The target, a DUF1877 family protein from Actinomycetes: MSLIVQAFVVEEDGTERDLDPPKPGGDLAGFEEWRKTVWGSAAVQALGAYWFPLLASGNPLTVPPHAVPELLEECALLRTHLDAIAPQADQWHTREWYVDALSKRLSNIKAVAEQALHAGGGVYFW

The starting design, a 64-residue helical minibinder: SIRALRRILKQALDDRHAAIERGERVTLEGFDAQYLPLASTDDGRRAFDYGRANVAALIEDYQQ

Structure prediction before any mutation:
């Protein structure tokens, strides 16, 4: 199961228009289970993040345009703590593999949030 | 709509993610064979391109 992140803009008629990912595969935000085990983990909450922990509910999450700078601040915060929040090794992958995967997915979220900021739009996870 | 088509292709992504977790091999050829017919319209082509890129990223990340 894969978590998807995308930027959107609100048109003059109030409709939302999705923006293309910044690059091929750039809308991948991690495994669905990462909602609870990474983005919504106790470690992420202890860092003081607000937006990332909301993913733990399993519901789609909208970050409105005015809050995109807050999301970007959280991306920077999590970047400096990847070792603390990455999944433990399991039967398929080492912890180092998970740190690298997390780094790639966090970079995708950051790039989407930057795209939204530039466009004056918001960010949507689903 | 593009959102409706993207939901269909997200299911395709989730199915392939689950296949990889079960140790099954996923290929872009298999994805293309199943979903290329959706690319007959502009919206279908955009949705197909998104889905294909996501499956390629899964293969790179998980199957090496």
């Amino acid at each position: 199961m894969s978590l998807i992140v995308q930027a959107f803009v609100v048109e003059e008629d109030g409709t939302e228009r999705d923006l293309d990912p910044p690059k091929p595969g750039g809308d991948l935000a991690g495994f669905e289970e990462w909602r609870k085990t990474v983005w919504g983990s106790a470690a992420v909450q202890a860092l003081g993040a607000y937006w990332f922990p909301l993913l733990a509910s399993g519901n789609p999450l909208t970050v409105p345009p005015h809050a995109v700078p807050e999301l970007l601040e959280e991306c920077a915060l999590l970047r400096t703590h990847l070792d603390a929040i990455a999944p433990q090794a399991d039967q398929w992958h080492t912890r180092e593999w998970y740190v690298d995967a997390l780094s790639k997915r966090l970079s995708n979220i950051k790039a989407v949030a930057e795209q939204a900021l530039h466009a004056g739009g918001g960010v949507y996870f689903w | 709509s593009i959102r409706a088509l993207r939901r269909i292709l997200k299911q395709a992504l989730d199915d392939r993610h689950a296949a990889i977790e079960r140790g099954e091999r996923v290929t872009l050829e298999g994805f293309d064979a199943q979903y290329l017919p959706l690319a007959s319209t502009d919206d279908g082509r955009r949705a197909f391109d998104y889905g294909r890129a996501n499956v390629a990223a899964l293969i790179e990340d998980y199957q090496q």

The site on the target included the N-terminal residues Met1, Ser2 and Ile4, the acidic Glu16, Asp18, Asp20 and Asp27, and a loop bearing Pro21, Pro24 and Leu28. It also offered the rings of Phe31, Trp92, His93, Trp97 and Trp126, and the basic Arg105. All structures and binding effects described here came from computation, not measurement. Each candidate was built on the running best and compared with it, beginning with the starting design, which could not be placed reliably on the target.

Under Tyr50→Asn, the binder's predicted affinity rose sharply. The complex now had a defined arrangement, in which Asn50, on helix 3, rested against target Pro21 and hydrogen-bonded to target Asp27 and the backbone of Gly25. A compact side chain probably fitted this loop better than a bulky ring. This candidate became the running best.

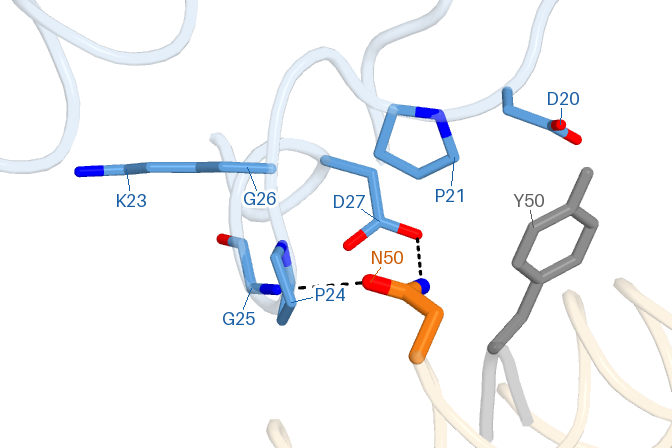
Tyr50→Asn, with the old side chain in gray, the new one in orange, and target residues including Pro21, Gly25 and Asp27 in blue. Here and below, any dashes link polar atoms that lie close in one sampled model; the text goes by what most predictions agree on, which may be fewer bonds.

Arg6→Asn + Arg7→Tyr was computed to be strongly unfavorable. On helix 1, Arg6 had hydrogen-bonded to target Gln6 and the Leu19 backbone and lain against Trp126, whereas the shorter Asn only grazed the surface. Tyr7 kept its predecessor's contact with target Trp126, so lost reach at position 6 was a plausible cause, though it was not tested alone.

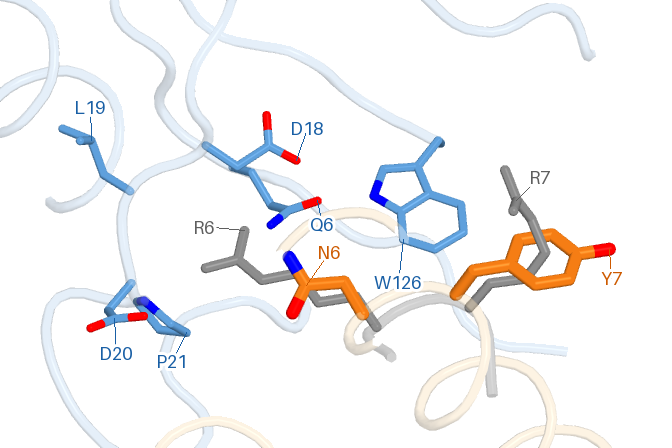
Arg6→Asn + Arg7→Tyr beside target Gln6, Asp18, Leu19 and Trp126.

Against the running best, Ala53→Ile + Asp61→Ser came out far worse in the prediction. Both helix 3 positions kept their packing, 53 against target Pro24 and 61 against Trp97, but the backbone hydrogen bond from position 61 to target His93 disappeared. Added bulk at 53, lost charge at 61 or both could have been responsible.

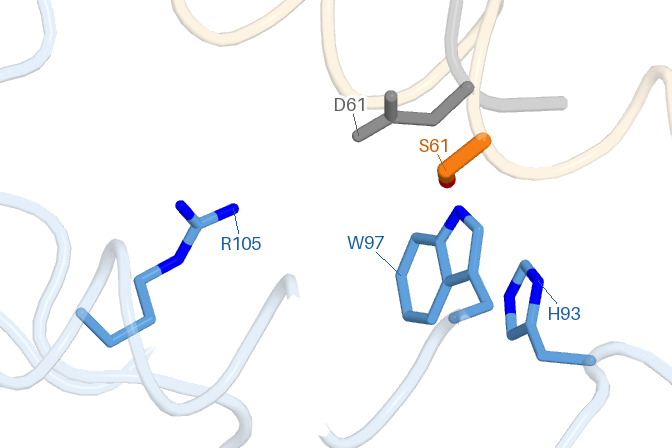
Asp61→Ser with target His93, Trp97 and Arg105.

Introducing Asn50→Ser + Asn54→Gln greatly lowered the modelled affinity and left no dependable binding arrangement. Both asparagines had hydrogen-bonded to target Asp27, and Asn54 had also touched target Leu28. The replacements were still polar, which suggested that length and shape mattered along this loop.

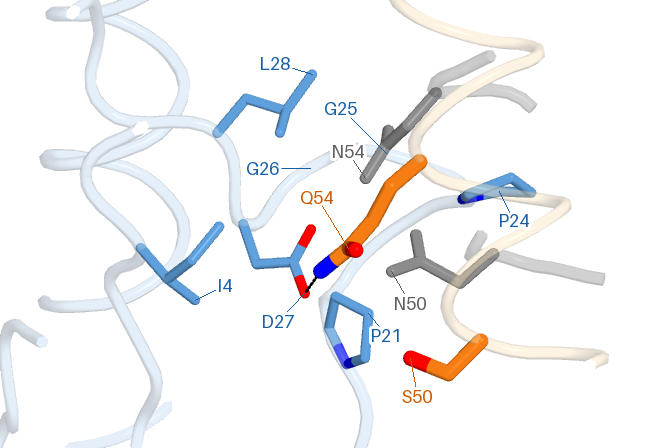
Asn50→Ser + Asn54→Gln near target Pro21, Gly25, Asp27 and Leu28.

With Arg3→Tyr + Asp14→Tyr, expected affinity fell steeply. Binder Arg3 had formed salt bridges with target Glu16 and Asp18, while binder Asp14 had lain against target Met1 and hydrogen-bonded to Ser2. Tyrosine supplies neither charge and is much larger than aspartate, which may explain why this candidate could not be positioned with confidence.

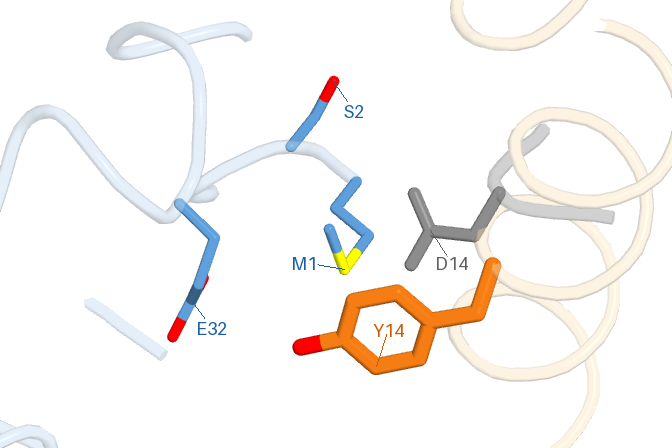
Asp14→Tyr beside target Met1, Ser2 and Glu32.

Arg7→Gln + Arg46→Lys was unfavorable for predicted binding. Gln7 still met target Trp126, and Lys46 kept the salt bridge to target Asp20 but lacked the packing that arginine had made there. Arginine's broad, flat end may have offered something beyond charge.

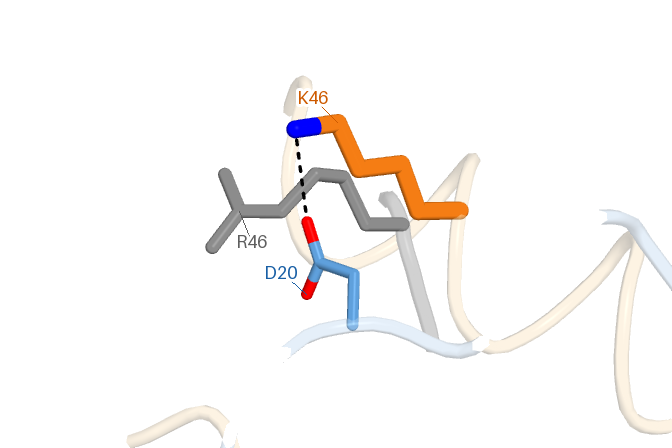
Arg46→Lys opposite target Asp20.

Compared with the running best, Glu21→Leu + Glu29→Asp was predicted to bind better. Leu21, on helix 1, lay against target Trp92 as glutamate had, plausibly giving the ring a more suitable, uncharged neighbor. Position 29, on helix 2, made no lasting target contact in either form, although its contribution could not be excluded. Elsewhere, binder His17 gained a hydrogen bond to the target's Met1 backbone, and binder Asp61 a salt bridge to target Arg105. Both substitutions were carried forward.

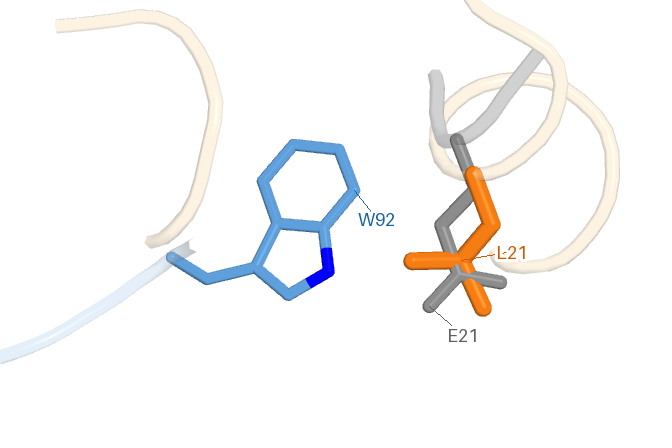
Glu21→Leu against target Trp92.

Introducing Asp14→Ala + Ala53→Leu cut the computed affinity severely, and no reliable complex emerged. Alanine lacks the carboxylate that suited Asp14 to the backbone of target Ser2, and leucine added bulk where Ala53 had met target Pro24. Either could have disrupted the fit.

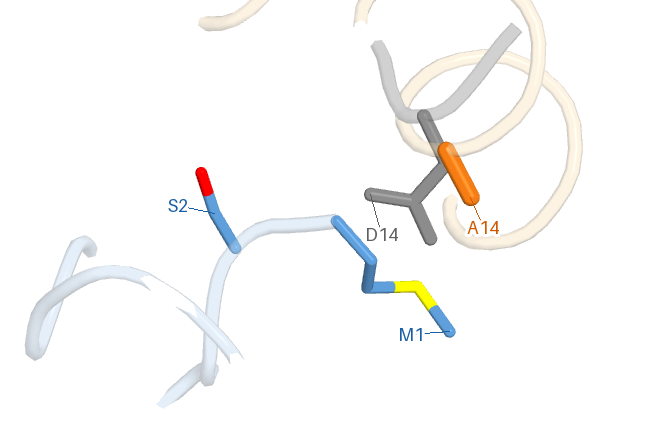
Asp14→Ala with target Met1 and Ser2.

Under Leu13→Tyr + Leu21→Lys, predicted affinity stayed about level. On helix 1, Tyr13 settled against target Ser2 and Leu28, which leucine had only brushed, and Lys21 kept the contact with target Trp92, perhaps through its hydrocarbon stem. Binder Tyr62 gained a contact with target His93, while binder Asp61 lost its salt bridge. Gains and losses may have cancelled, and the running best was unchanged.

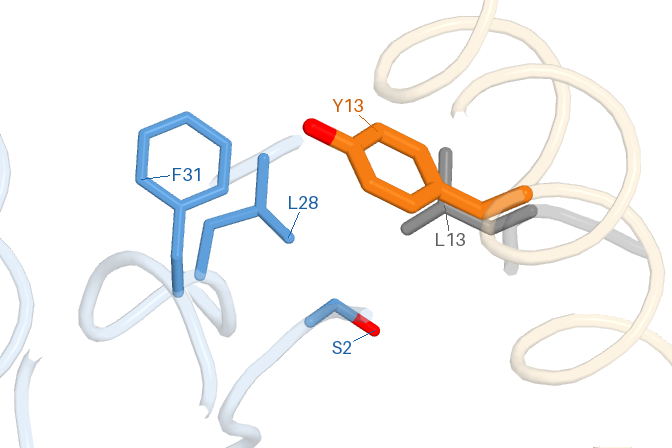
Leu13→Tyr among target Ser2, Leu28 and Phe31.

Asp14→Met, on its own, was modelled as unfavorable. Methionine touched target Ser2 but gave up the hydrogen bond to its backbone and the contact with Met1. Binder Arg6 also switched from target Asp27 to Asp18 and Asp20. The target's N-terminus seemed to prefer a short hydrogen-bond acceptor here to a nonpolar chain.

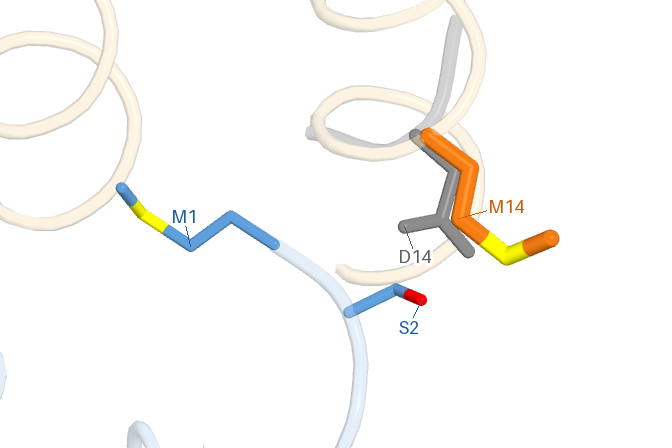
Asp14→Met next to target Met1 and Ser2.

Leu13→Tyr + Asn54→Phe fared worse than the running best in the computation. Phe54 spread across target Ile4, Gly25, Asp27 and Leu28 but could not make asparagine's hydrogen bond to Asp27. Tyr13, which touched target Ser2, had been tolerated in another pairing, so the likelier explanation was that broader packing at 54 did not repay the lost polar bond.

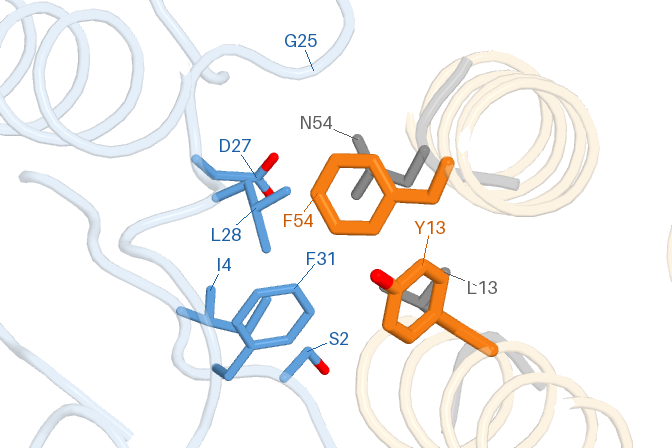
Leu13→Tyr + Asn54→Phe with target Ser2, Ile4, Asp27 and Leu28.

Putting Arg6→Asn + Lys10→Leu into the binder lowered its predicted affinity substantially. Asn6 touched target Trp126 but lost arginine's bonds to target Gln6 and Asp27. One helical turn along, Leu10 preserved lysine's packing against target Ile4 and Trp126 but not its hydrogen bond to the Ser2 backbone. Packing alone apparently could not replace these polar links.

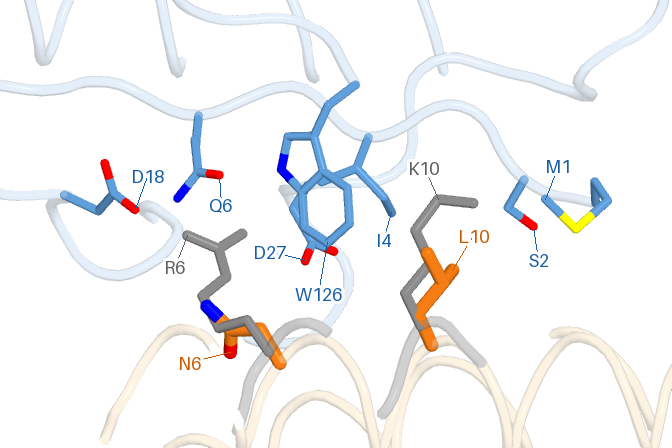
Arg6→Asn + Lys10→Leu near target Ser2, Ile4, Gln6, Asp27 and Trp126.

With Asn50→Val + Ala57→Glu, the modelled affinity moved upward. Val50 stayed against target Pro21 while giving up the hydrogen bonds to Gly25 and Asp27. Further along helix 3, where Ala57 had made no persistent contact, Glu57 reached target Leu28 and formed a salt bridge with Arg105. That pairing may have driven the gain, or valine may have suited the proline ring; in this combination, Asn50's hydrogen bonds were dispensable. Both substitutions entered the running best.

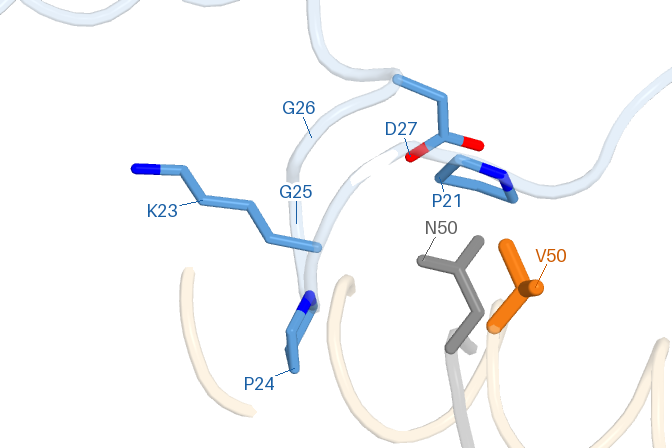
Asn50→Val beside target Pro21, Gly25 and Asp27.

Lys10→Glu + Ala53→Arg was highly unfavorable in the prediction, leaving the binder's placement uncertain. Lys10 had hydrogen-bonded to the target's Ser2 backbone and lain along Ile4 and Trp126. Glutamate reversed its charge and removed the donor group, while arginine may have crowded target Pro24.

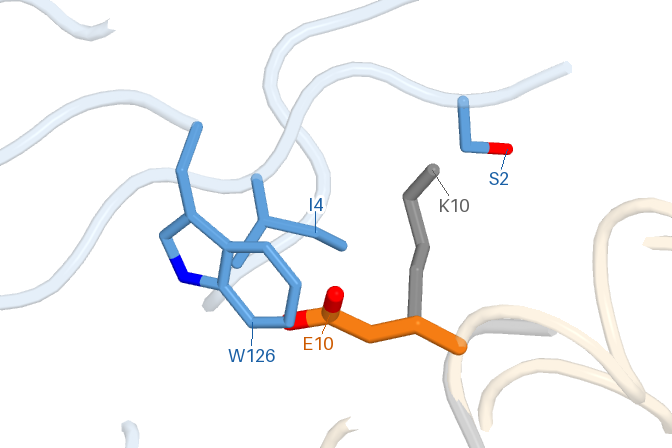
Lys10→Glu with target Ser2, Ile4 and Trp126, the variant overlaid on the earlier design's pose.

Relative to the running best, Arg3→Tyr + Ala53→Thr was expected to bind less well. Tyr3 merely skimmed target Asp18, where arginine had bridged both Glu16 and Asp18. Thr53 maintained the contact with target Pro24, making the missing salt bridges the more visible explanation.

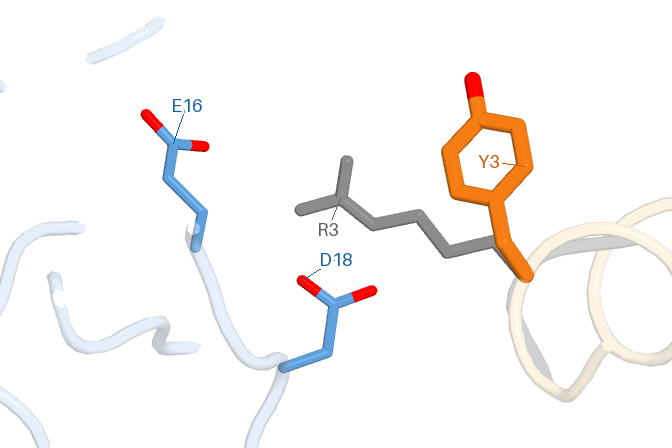
Arg3→Tyr facing target Glu16 and Asp18.

Introducing Ile20→Asn + Asp61→Lys sharply reduced the computed affinity. Binder Ile20 had only a glancing contact with target Trp92 to lose. Asp61, however, had engaged target His93, Trp97 and Arg105, and lysine lost those interactions while bringing its positive charge close to target Lys104. Repulsion probably contributed.

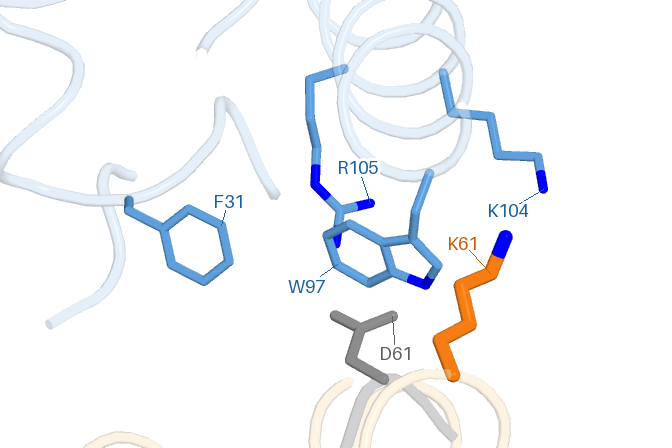
Asp61→Lys near target Trp97, Lys104 and Arg105.

Under Tyr62→Ile, predicted affinity declined. Near the end of helix 3, tyrosine had rested on target Trp92, whereas isoleucine met His93 and Trp97. The binder's neighboring Asp61 lost its contacts with those same residues, though it gained a salt bridge to target Lys104. The aromatic ring may have helped seat this end of the helix.

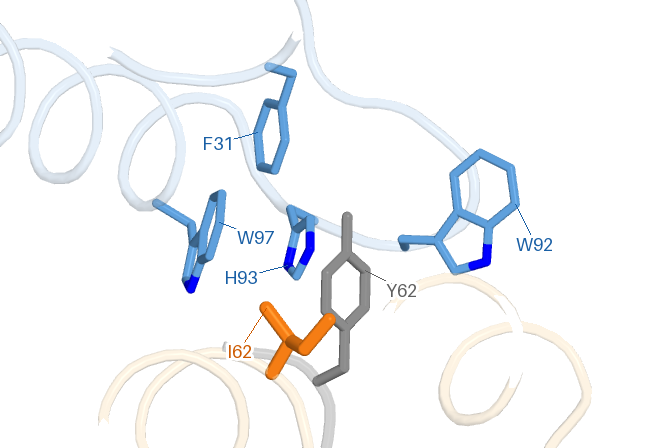
Tyr62→Ile among target Phe31, Trp92, His93 and Trp97.

Lys10→Arg + Leu13→Gly was modelled as very unfavorable and gave no trustworthy complex. Arginine kept the charge but may not have fitted lysine's place among target Ser2, Ile4 and Trp126. Leu13 had made little target contact, but glycine tends to destabilize helices, so either substitution could have been responsible.

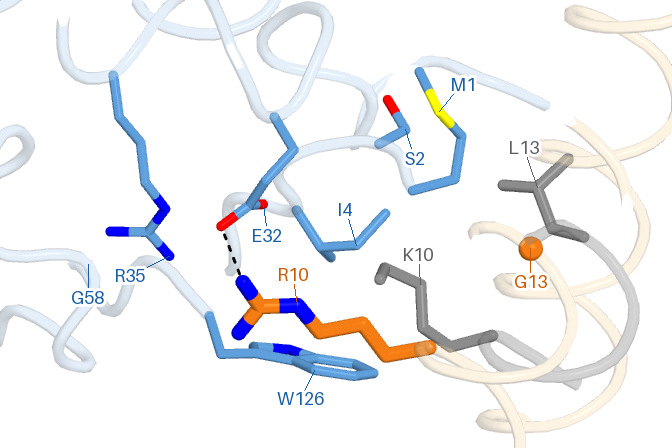
Lys10→Arg + Leu13→Gly with target Met1, Ser2, Ile4 and Trp126.

Set against the running best, Arg3→Val + Arg6→Met was far worse in predicted binding. Val3 no longer reached target Glu16 or Asp18, and Met6 remained against target Trp126 without the salt bridge to Asp27. Binder Arg7 also lost its contact with that tryptophan. This acidic surface again appeared to need long, positive side chains.

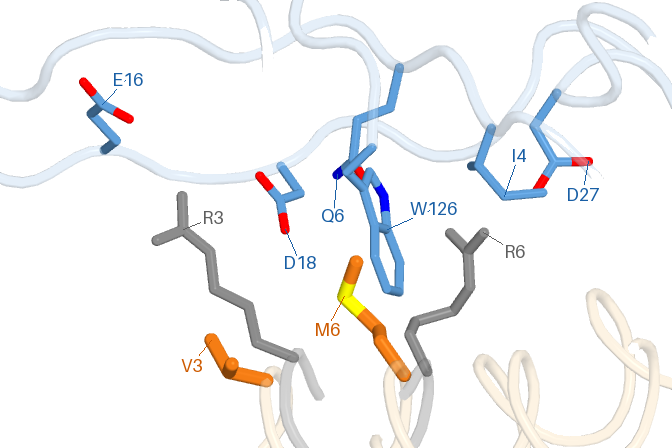
Arg3→Val + Arg6→Met beside target Glu16, Asp18, Asp27 and Trp126.

The best design overall carried Glu21→Leu + Glu29→Asp + Tyr50→Val + Ala57→Glu. It was predicted to bind far better than the starting design, with a confidently modelled interface.

Its sequence was: SIRALRRILKQALDDRHAAILRGERVTLDGFDAQYLPLASTDDGRRAFDVGRANVAELIEDYQQ

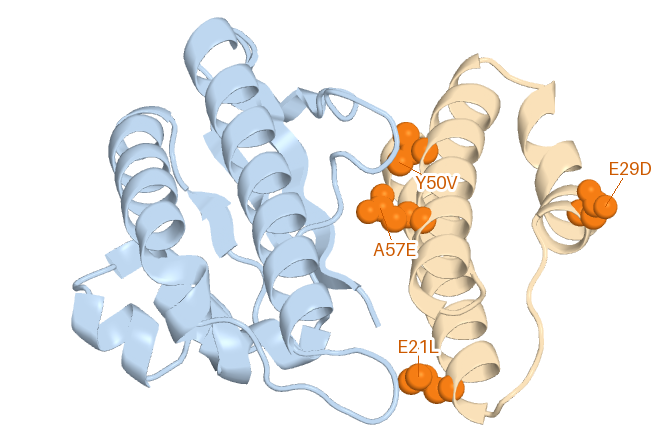
The whole final complex, with the target in pale blue, the binder in pale orange and the side chains that differ from the start as orange spheres.

On binder helix 1, the predictions favored long basic side chains: Arg3 for target Glu16 and Asp18, Arg6 for target Asp27, Arg7 against target Trp126, and Lys10 at target Ser2 and Ile4. Further along, they favored a hydrogen-bonding Asp14 at the target's N-terminus, accompanied by binder His17, and leucine at 21 against target Trp92, although lysine was tolerated there in one pairing.

On helix 3, they favored Arg46 for target Asp20, a compact valine or asparagine at 50 against target Pro21, a small Ala53 at target Pro24, and Asn54 bonded to target Asp27. Acidic residues at 57 and 61 suited target Arg105, and an aromatic residue at 62 suited target Trp92. The predictions argued against bulk beside the target's proline-bearing loop, removal of helix 1's positive charges, a positive charge near target Lys104, and trading the hydrogen bonds at 14 or 54 for packing. Only positions 14, 50 and 62 were changed alone, so the other preferences remained inferences from paired substitutions and modelled contacts.